# Side-chain choices in a minibinder for a bacterial DinB-like protein

Our target is a bacterial DinB-like domain-containing protein.

Target sequence: MENMPNNAVAENFLAFAVKRLRLSVQDIDRCLDRLTPAQIWQRGGDYENSIANLLLHLEGNTRQWILHGIDGQPDVRQRDDEFALQPTAAVREVRARFSATLEEACTVIAALSGGSPERLLTVIDPQPNSMWRNPTILEAISLVAGHIQLHTGQIILLTKQLVADDLDLSMPRKR

Starting minibinder: SSSGLSDAEKAELRRQIEETVDQIESAAARIARTPDGSEEAQAARARIRRLNRRLIALGNRLRA

Predicted complex (target, then binder):
Amino acid sequence: MENMPNNAVAENFLAFAVKRLRLSVQDIDRCLDRLTPAQIWQRGGDYENSIANLLLHLEGNTRQWILHGIDGQPDVRQRDDEFALQPTAAVREVRARFSATLEEACTVIAALSGGSPERLLTVIDPQPNSMWRNPTILEAISLVAGHIQLHTGQIILLTKQLVADDLDLSMPRKR
Amino acid sequence: SSSGLSDAEKAELRRQIEETVDQIESAAARIARTPDGSEEAQAARARIRRLNRRLIALGNRLRA
């Protein structure tokens, strides 16, 4: 039946958000496949985050905003570990949690499909970030997708630096 | 508290963490070879959800 503008926009938004998350996870996985566990935990200095710190941060952010905020799951975010100076877990554990949490987030977002588009305007519980304290579901999804994409770029850059390799990552300009 | 865990208790938690990671990876591989929307894929996603909660809980016990 005809209510195309609102319903089609909501459906496109939800599908695109899932696509953005999965593409970012794919890029991150490709980076991690090129690195040793030591490199994944390596920091450039005390004020710089390792790739593992970034994965923990992205997982925690996703659990808080999507799994808790939209799906009502318990907020079990471990904020102290996200920026710890020393390794807090094995890389296999960090990768598995990141992948499983992001897949679950995609499932939560996809489950909004076919429902009332006005649900996207529902305000979720206040978030600690003072800039986005009372986001709507639509805003939370957008913020999480954008936040992951930002740090995917950071992870790609760190990976290139860590491999120094250059042979595959620092190819000269096309001639 | 977790600061009272023996070395043996920590080693057992790490073993359980690795087993849980193996199970998550196996369920993910099953999803990849199963049609989207099938009951099998849905069951594998539900299994991953439960395993991830277990993985988080085990990690919390090891570090807390």

Every structure and binding outcome here is a computer prediction, and none has been measured.

## The two helices and the loop between them

We begin by changing the binder's alanine 28 to leucine, and the design ranks far lower than its parent, the starting sequence. Ala28, in helix 1, has no regular partner on the target, and the leucine version cannot be placed reliably. Perhaps the extra bulk fits badly in these surroundings.

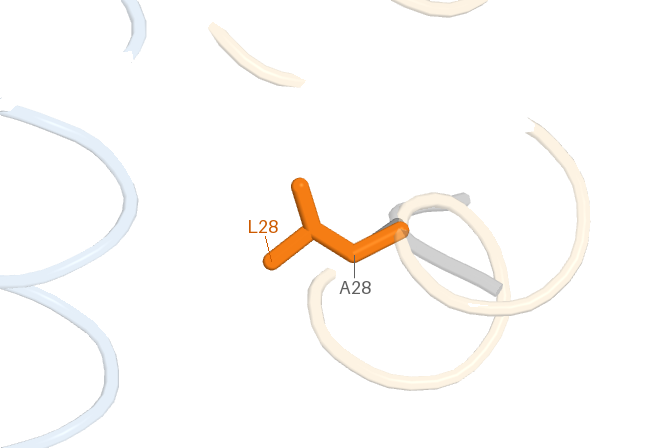
Alanine 28 to leucine, overlaid on the parent's pose, with the old side chain gray and the new one orange; target residues, blue in close-ups, are too distant to appear. In every panel, a dashed line is a polar contact in that particular model; some don't hold up in repeat predictions, and the text doesn't count them.

In helix 2, we change arginine 53 to lysine. This is predicted to destabilize the complex severely. Arg53 only grazes the target's Gln73, yet with lysine no convincing binding arrangement emerges. The charge is preserved, and so faint a contact does not explain the loss.

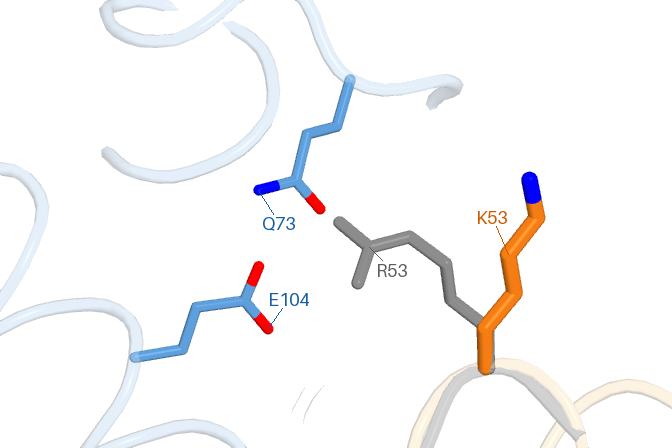
Arginine 53 to lysine on the parent's pose, with target Gln73 and Glu104.

Now take valine 21 to alanine together with arginine 63 to tyrosine. The design underperforms badly in silico. In the parent, Val21 nestles against target Arg92, Glu93 and Ala96, while the binder's Arg63 forms salt bridges with target Asp81 and Glu93. The pair removes both packing surface and charge, but with the resulting pose uncertain, we cannot divide the blame.

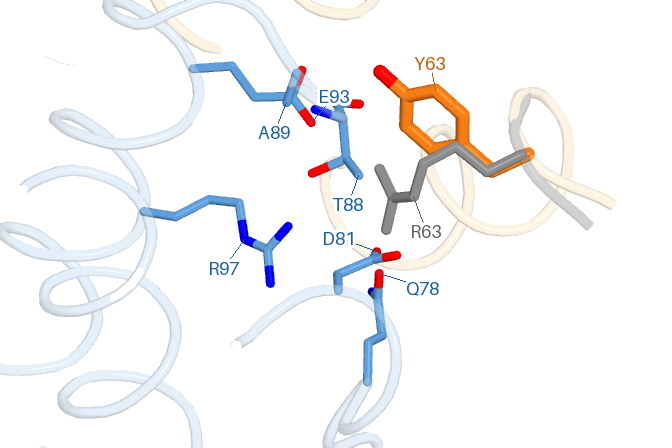
Arginine 63 to tyrosine on the parent's pose, near target Asp81, Thr88, Glu93 and Arg97.

In the connecting loop, glycine 37 to aspartate is expected to enhance affinity greatly. Neither residue keeps up any contact with the target, so the effect is presumably indirect. Aspartate is less flexible than glycine and might steady the turn between the helices. This design becomes the parent.

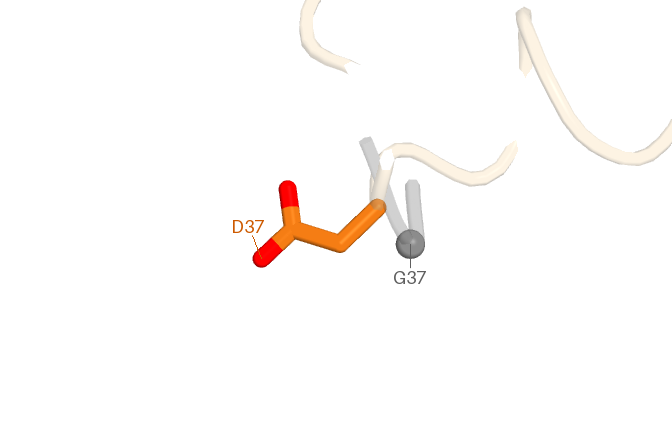
Glycine 37 to aspartate, with no target residue near enough to show.

## The helical face, from target Arg92 to Glu104

Next we combine aspartate 22 to tryptophan with isoleucine 56 to arginine, and get a far poorer predicted binder. Asp22 normally pairs with target Arg92, and Ile56 lies against target Arg97. The variant has no trustworthy pose. Losing the salt bridge could be responsible, as could bringing a positive charge toward Arg97.

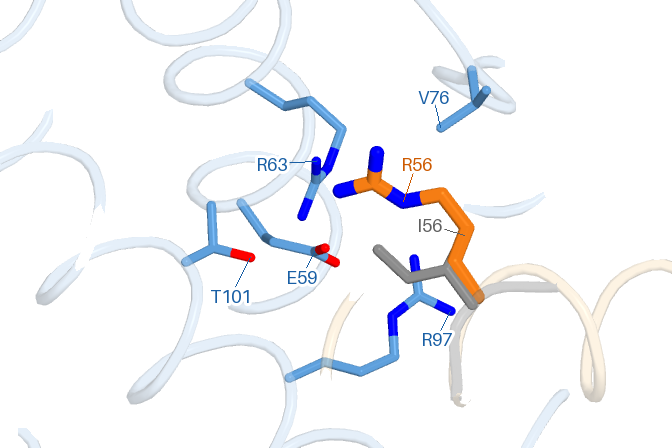
Isoleucine 56 to arginine on the parent's pose, near the target's Arg63, Val76 and Arg97.

What about valine 21 to glutamine, by itself? It ranks far lower. Valine fits against target Ala96 and the side chains of Arg92 and Glu93, whereas glutamine leaves the binder's placement unresolved. Charged residues have greasy stems, and this patch probably prefers a compact hydrophobic group to a longer polar one.

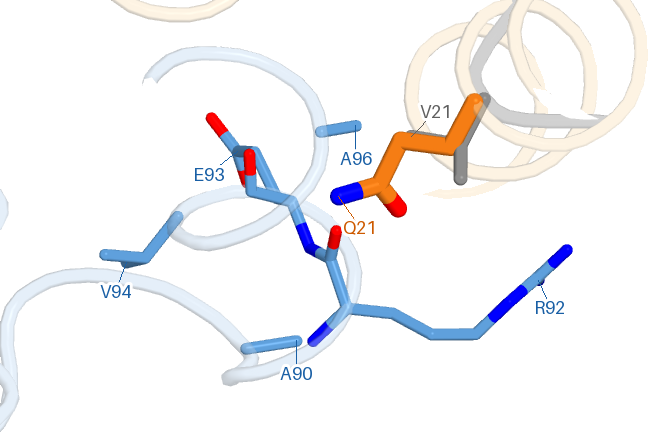
Valine 21 to glutamine on the parent's pose, near target Arg92, Glu93 and Ala96.

Together, arginine 49 to asparagine and arginine 63 to threonine are expected to reduce affinity sharply. Asn49 still rests on target Glu104, as the arginine does. Thr63, however, only brushes target Asp81, giving up the salt bridge there and the packing against Thr88. That makes binder position 63 a suspect, although either substitution may contribute.

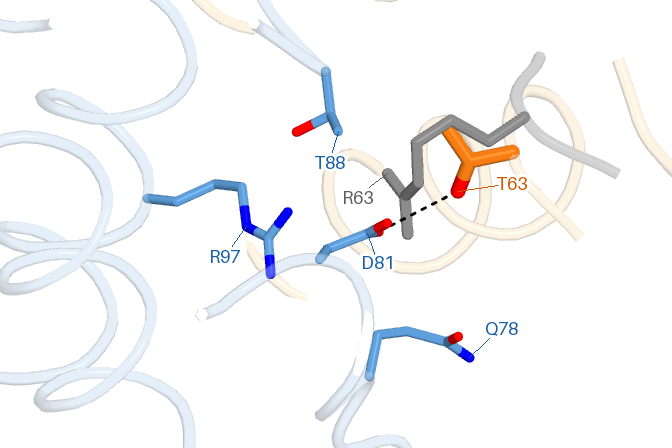
Arginine 63 to threonine, with target Gln78, Asp81, Thr88 and Arg97.

Near the start of helix 2, we pair arginine 45 to aspartate with isoleucine 48 to valine. This design underperforms heavily in silico. The parent's Arg45 forms a salt bridge with target Glu103, and its Ile48 covers target Ala100. We have no dependable structure for the variant, but repulsion from Glu103 and looser packing over Ala100 are both plausible.

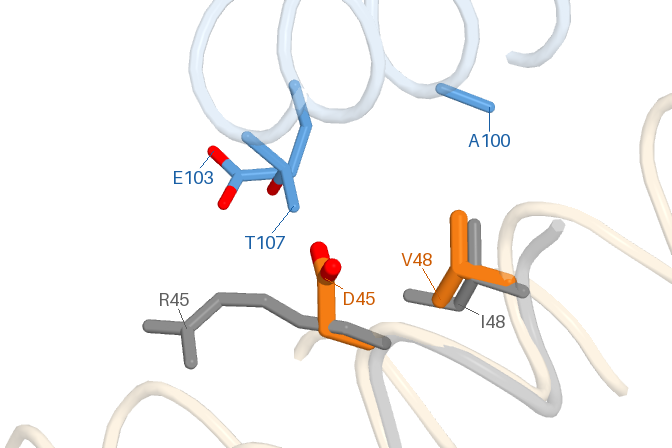
Arginine 45 to aspartate and isoleucine 48 to valine on the parent's pose, with target Ala100, Glu103 and Thr107.

## The C-terminal half of helix 2

Changing arginine 53 to asparagine leaves the ranking about level. A glancing contact with target Gln73 gives way to one with the target's Arg63, and the binder's Arg45 gains packing against target Glu103. Position 53 apparently needs no positive charge, which leaves the lysine result unexplained. We keep the parent.

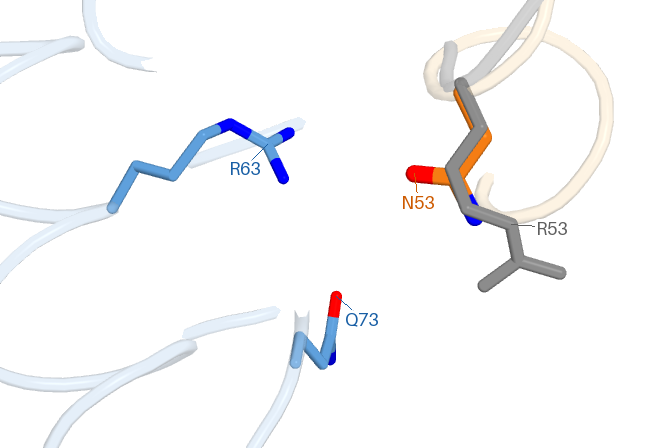
Arginine 53 to asparagine, with the target's Arg63 and Gln73.

With arginine 63 to glutamine alone, we get a poorer predicted binder. The arginine lies along target Asp81 and Thr88 and pairs with the aspartate's charge, while glutamine just reaches Thr88. So the long, positive side chain seems worthwhile, even with target Arg97 close by.

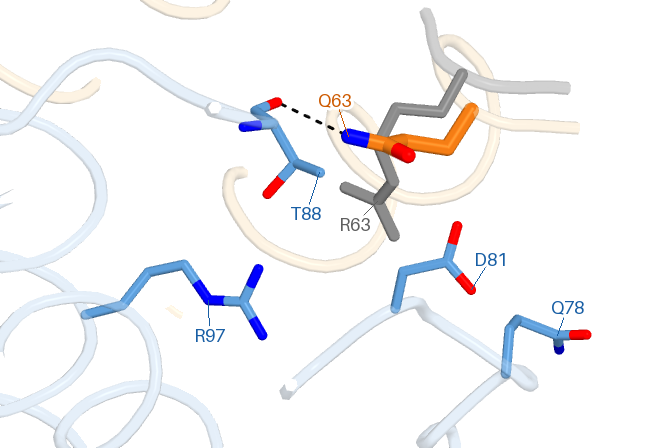
Arginine 63 to glutamine, with target Gln78, Asp81, Thr88 and Arg97.

One turn back, asparagine 60 to proline is predicted to destabilize the complex. The contact with target Gln78 disappears, although binder Arg45 settles against target Glu103. Proline cannot donate a backbone hydrogen bond, so it may also distort the end of the helix.

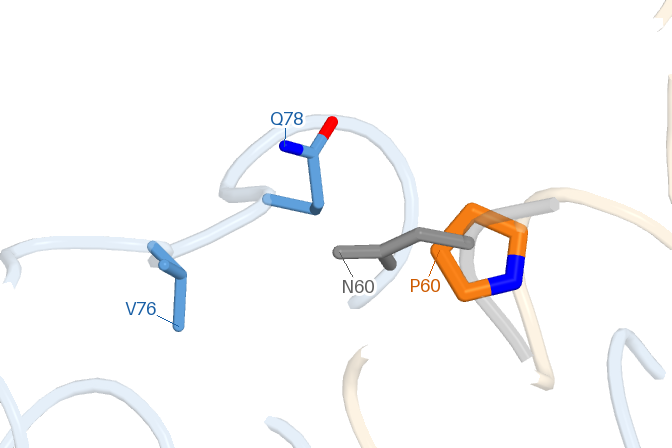
Asparagine 60 to proline, with target Val76 and Gln78.

## The edge by target Glu103, and the binder's tail

Back in helix 1, isoleucine 31 to leucine outperforms the parent in silico. Isoleucine makes no lasting contact, but leucine leans on target Glu103. Binder Arg45 also packs against that glutamate, and binder Asp36 gains a salt bridge with target Arg22. Moving the side chain's branch outward probably improves the fit. We carry Leu31 forward.

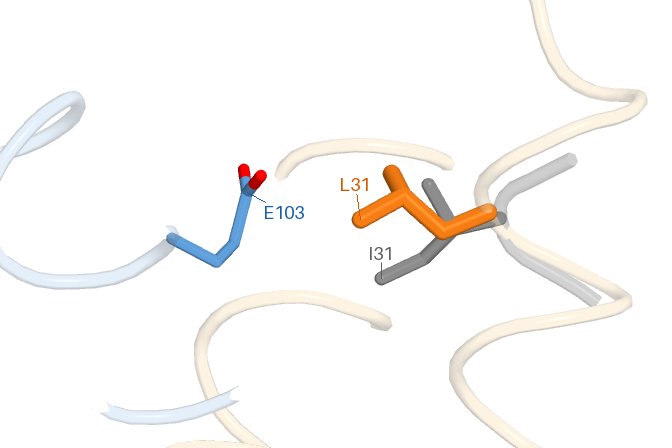
Isoleucine 31 to leucine, beside target Glu103.

In the N-terminal tail, serine 3 to asparagine makes essentially no difference to predicted binding. Neither of these small polar residues engages the target, and the parent stays.

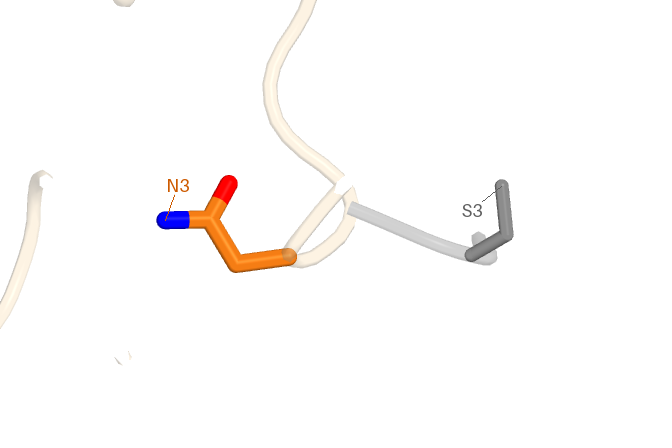
Serine 3 to asparagine, with the parent overlaid on the new pose and no target residue in range.

Now we combine serine 3 to asparagine with alanine 28 to leucine. The pair is predicted to stabilize the complex. Unlike alanine, Leu28 reaches target Ser99 and Glu103. Binder Arg45 shifts its packing from Glu103 to target Thr107, binder Asn52 gains a hydrogen bond to target Glu104, and the Asp36 salt bridge is lost.

Since Asn3 alone is neutral, leucine is the likely source of the gain. Why, then, does it fare so badly in the starting sequence? The parent now has Leu31 and Asp37, which may help accommodate it. Both substitutions join the parent.

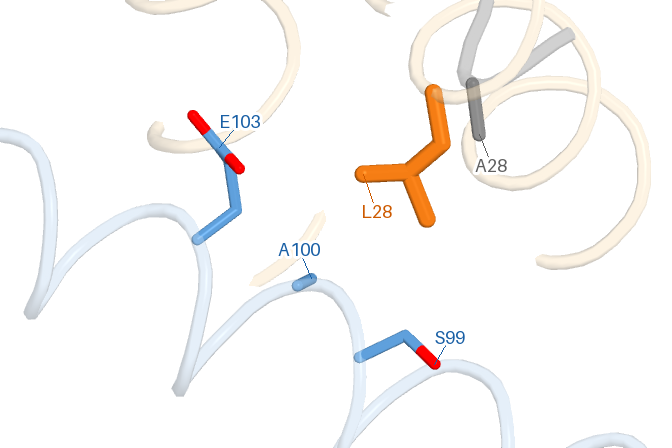
Alanine 28 to leucine, with target Ser99, Ala100 and Glu103.

## The patch around target Ala100 and its flanks

Leucine 31 to histidine, made alongside isoleucine 56 to tyrosine, ranks far lower. In the parent, Leu31 meets target Glu103, and Ile56 sits against target Val76 and Arg97. The variant's binding mode is uncertain. Either rigid, partly polar ring could suit its site poorly, and we cannot separate their effects.

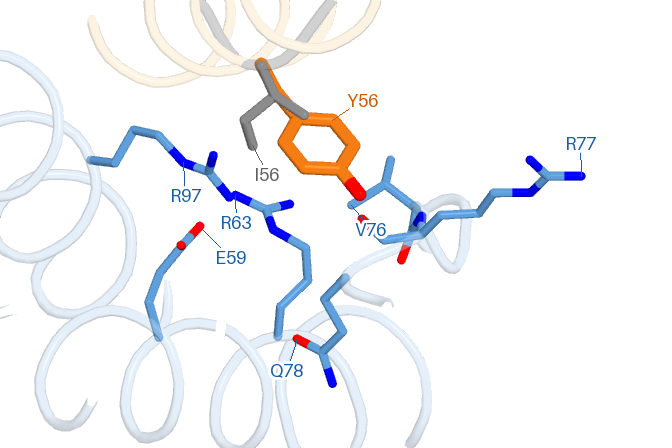
Isoleucine 56 to tyrosine on the parent's pose, near target Val76, Gln78 and Arg97.

Suppose we change leucine 28 to phenylalanine. That is expected to reduce affinity greatly. Leucine tucks against target Ser99 and Glu103, but with phenylalanine no clear complex forms in the prediction. Both are hydrophobic, so the ring's breadth and stiffness are the likelier problem.

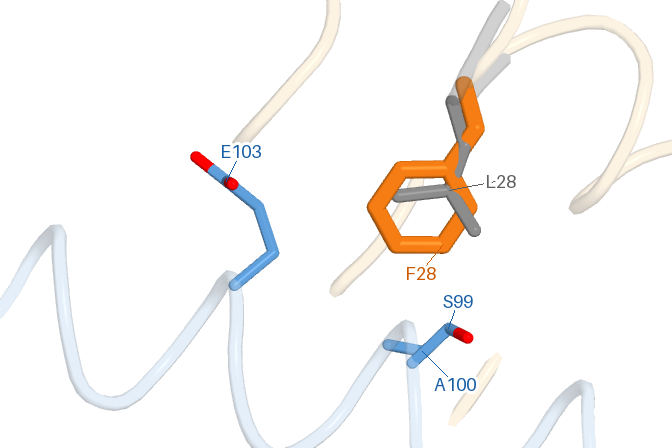
Leucine 28 to phenylalanine on the parent's pose, with target Ser99, Ala100 and Glu103.

In the middle of helix 2, asparagine 52 to aspartate gives a much poorer predicted binder. Asn52 rests on target Ala100 and hydrogen-bonds to Thr101 and Glu104, while the variant cannot be positioned with confidence. Aspartate has nearly the same shape, so the likely trouble is trading a hydrogen-bond donor for a negative charge beside Glu104.

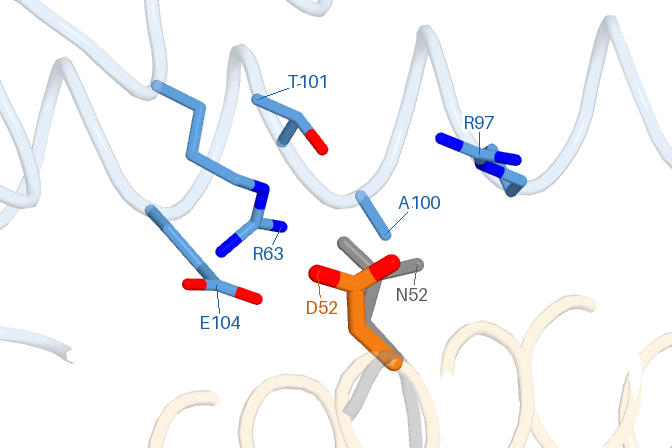
Asparagine 52 to aspartate on the parent's pose, near target Ala100, Thr101 and Glu104.

On helix 1, isoleucine 17 to arginine is predicted to destabilize the complex strongly. Packing against target Glu93 becomes a salt bridge, and binder Ile24 gains contact with target Ala96. These contacts look favorable and do not explain the drop. Possibly the ion pair fails to repay the loss of hydrophobic packing.

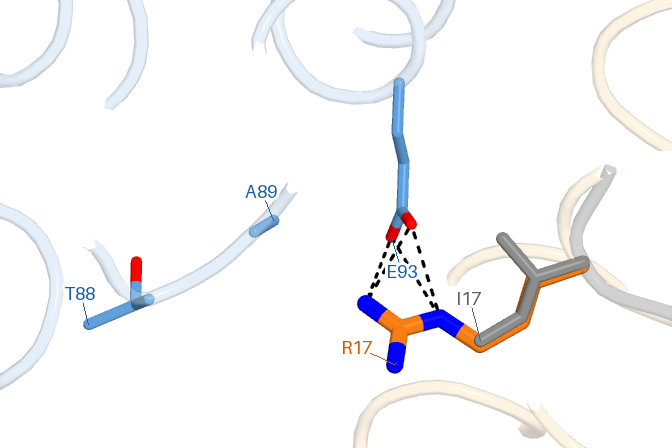
Isoleucine 17 to arginine, with target Thr88, Ala89 and Glu93.

With leucine 28 to methionine, the design ranks about the same as its parent. Methionine keeps the contacts with target Ser99 and Glu103. Binder Asp36 regains its salt bridge to target Arg22, while binder Asn52 loses its hydrogen bond to target Glu104. A flexible hydrophobic chain of similar size seems acceptable, and leucine stays.

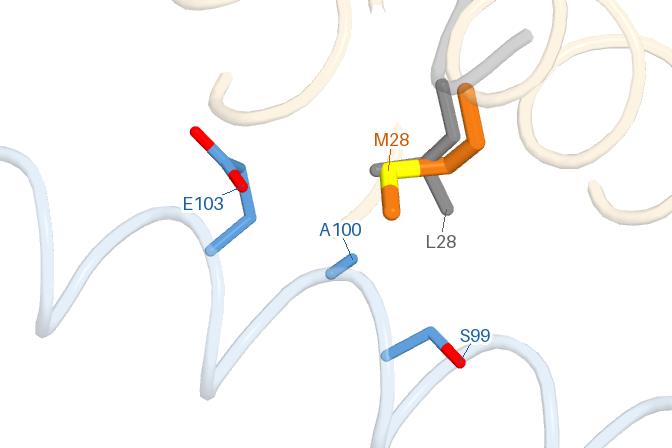
Leucine 28 to methionine, with target Ser99, Ala100 and Glu103.

## The whole interface

The best design overall carries serine 3 to asparagine, alanine 28 to leucine, isoleucine 31 to leucine and glycine 37 to aspartate. It ranks far higher than the start, and its interface is predicted with confidence.

Final sequence: SSNGLSDAEKAELRRQIEETVDQIESALARLARTPDDSEEAQAARARIRRLNRRLIALGNRLRA

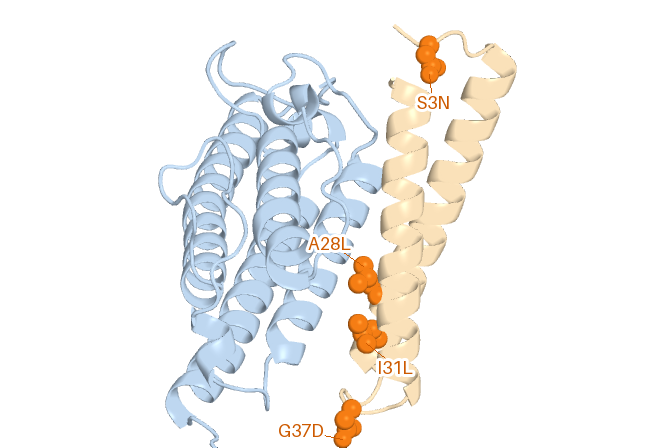
The final complex, with the target pale blue, the binder pale orange and side chains that differ from the start as orange spheres.

So what does this target want? The predictions favor aliphatic side chains laid along its helix from Arg92 to Glu103, supplied by the binder's Ile17, Val21, Leu28, Leu31, Ile48, Leu55 and Ile56. Leucine or methionine suits position 28, though we see that only with Leu31 and Asp37 present. Aspartate at 37 is strongly favored over glycine despite lying off the interface.

Among the binder's polar residues, the predictions favor an amide at 52, facing target Thr101 and Glu104, and arginine at 63, which in the final model pairs with target Glu93 and hydrogen-bonds to the backbone of Thr88. Binder Asp22 and Glu25 complement target Arg92, and binder Arg45 complements target Glu103, although none of these is tested alone.

The predictions argue against long polar side chains at binder positions 17 and 21, phenylalanine at 28, negative charge at 52, lysine at 53, proline at 60 and a shorter, neutral residue at 63.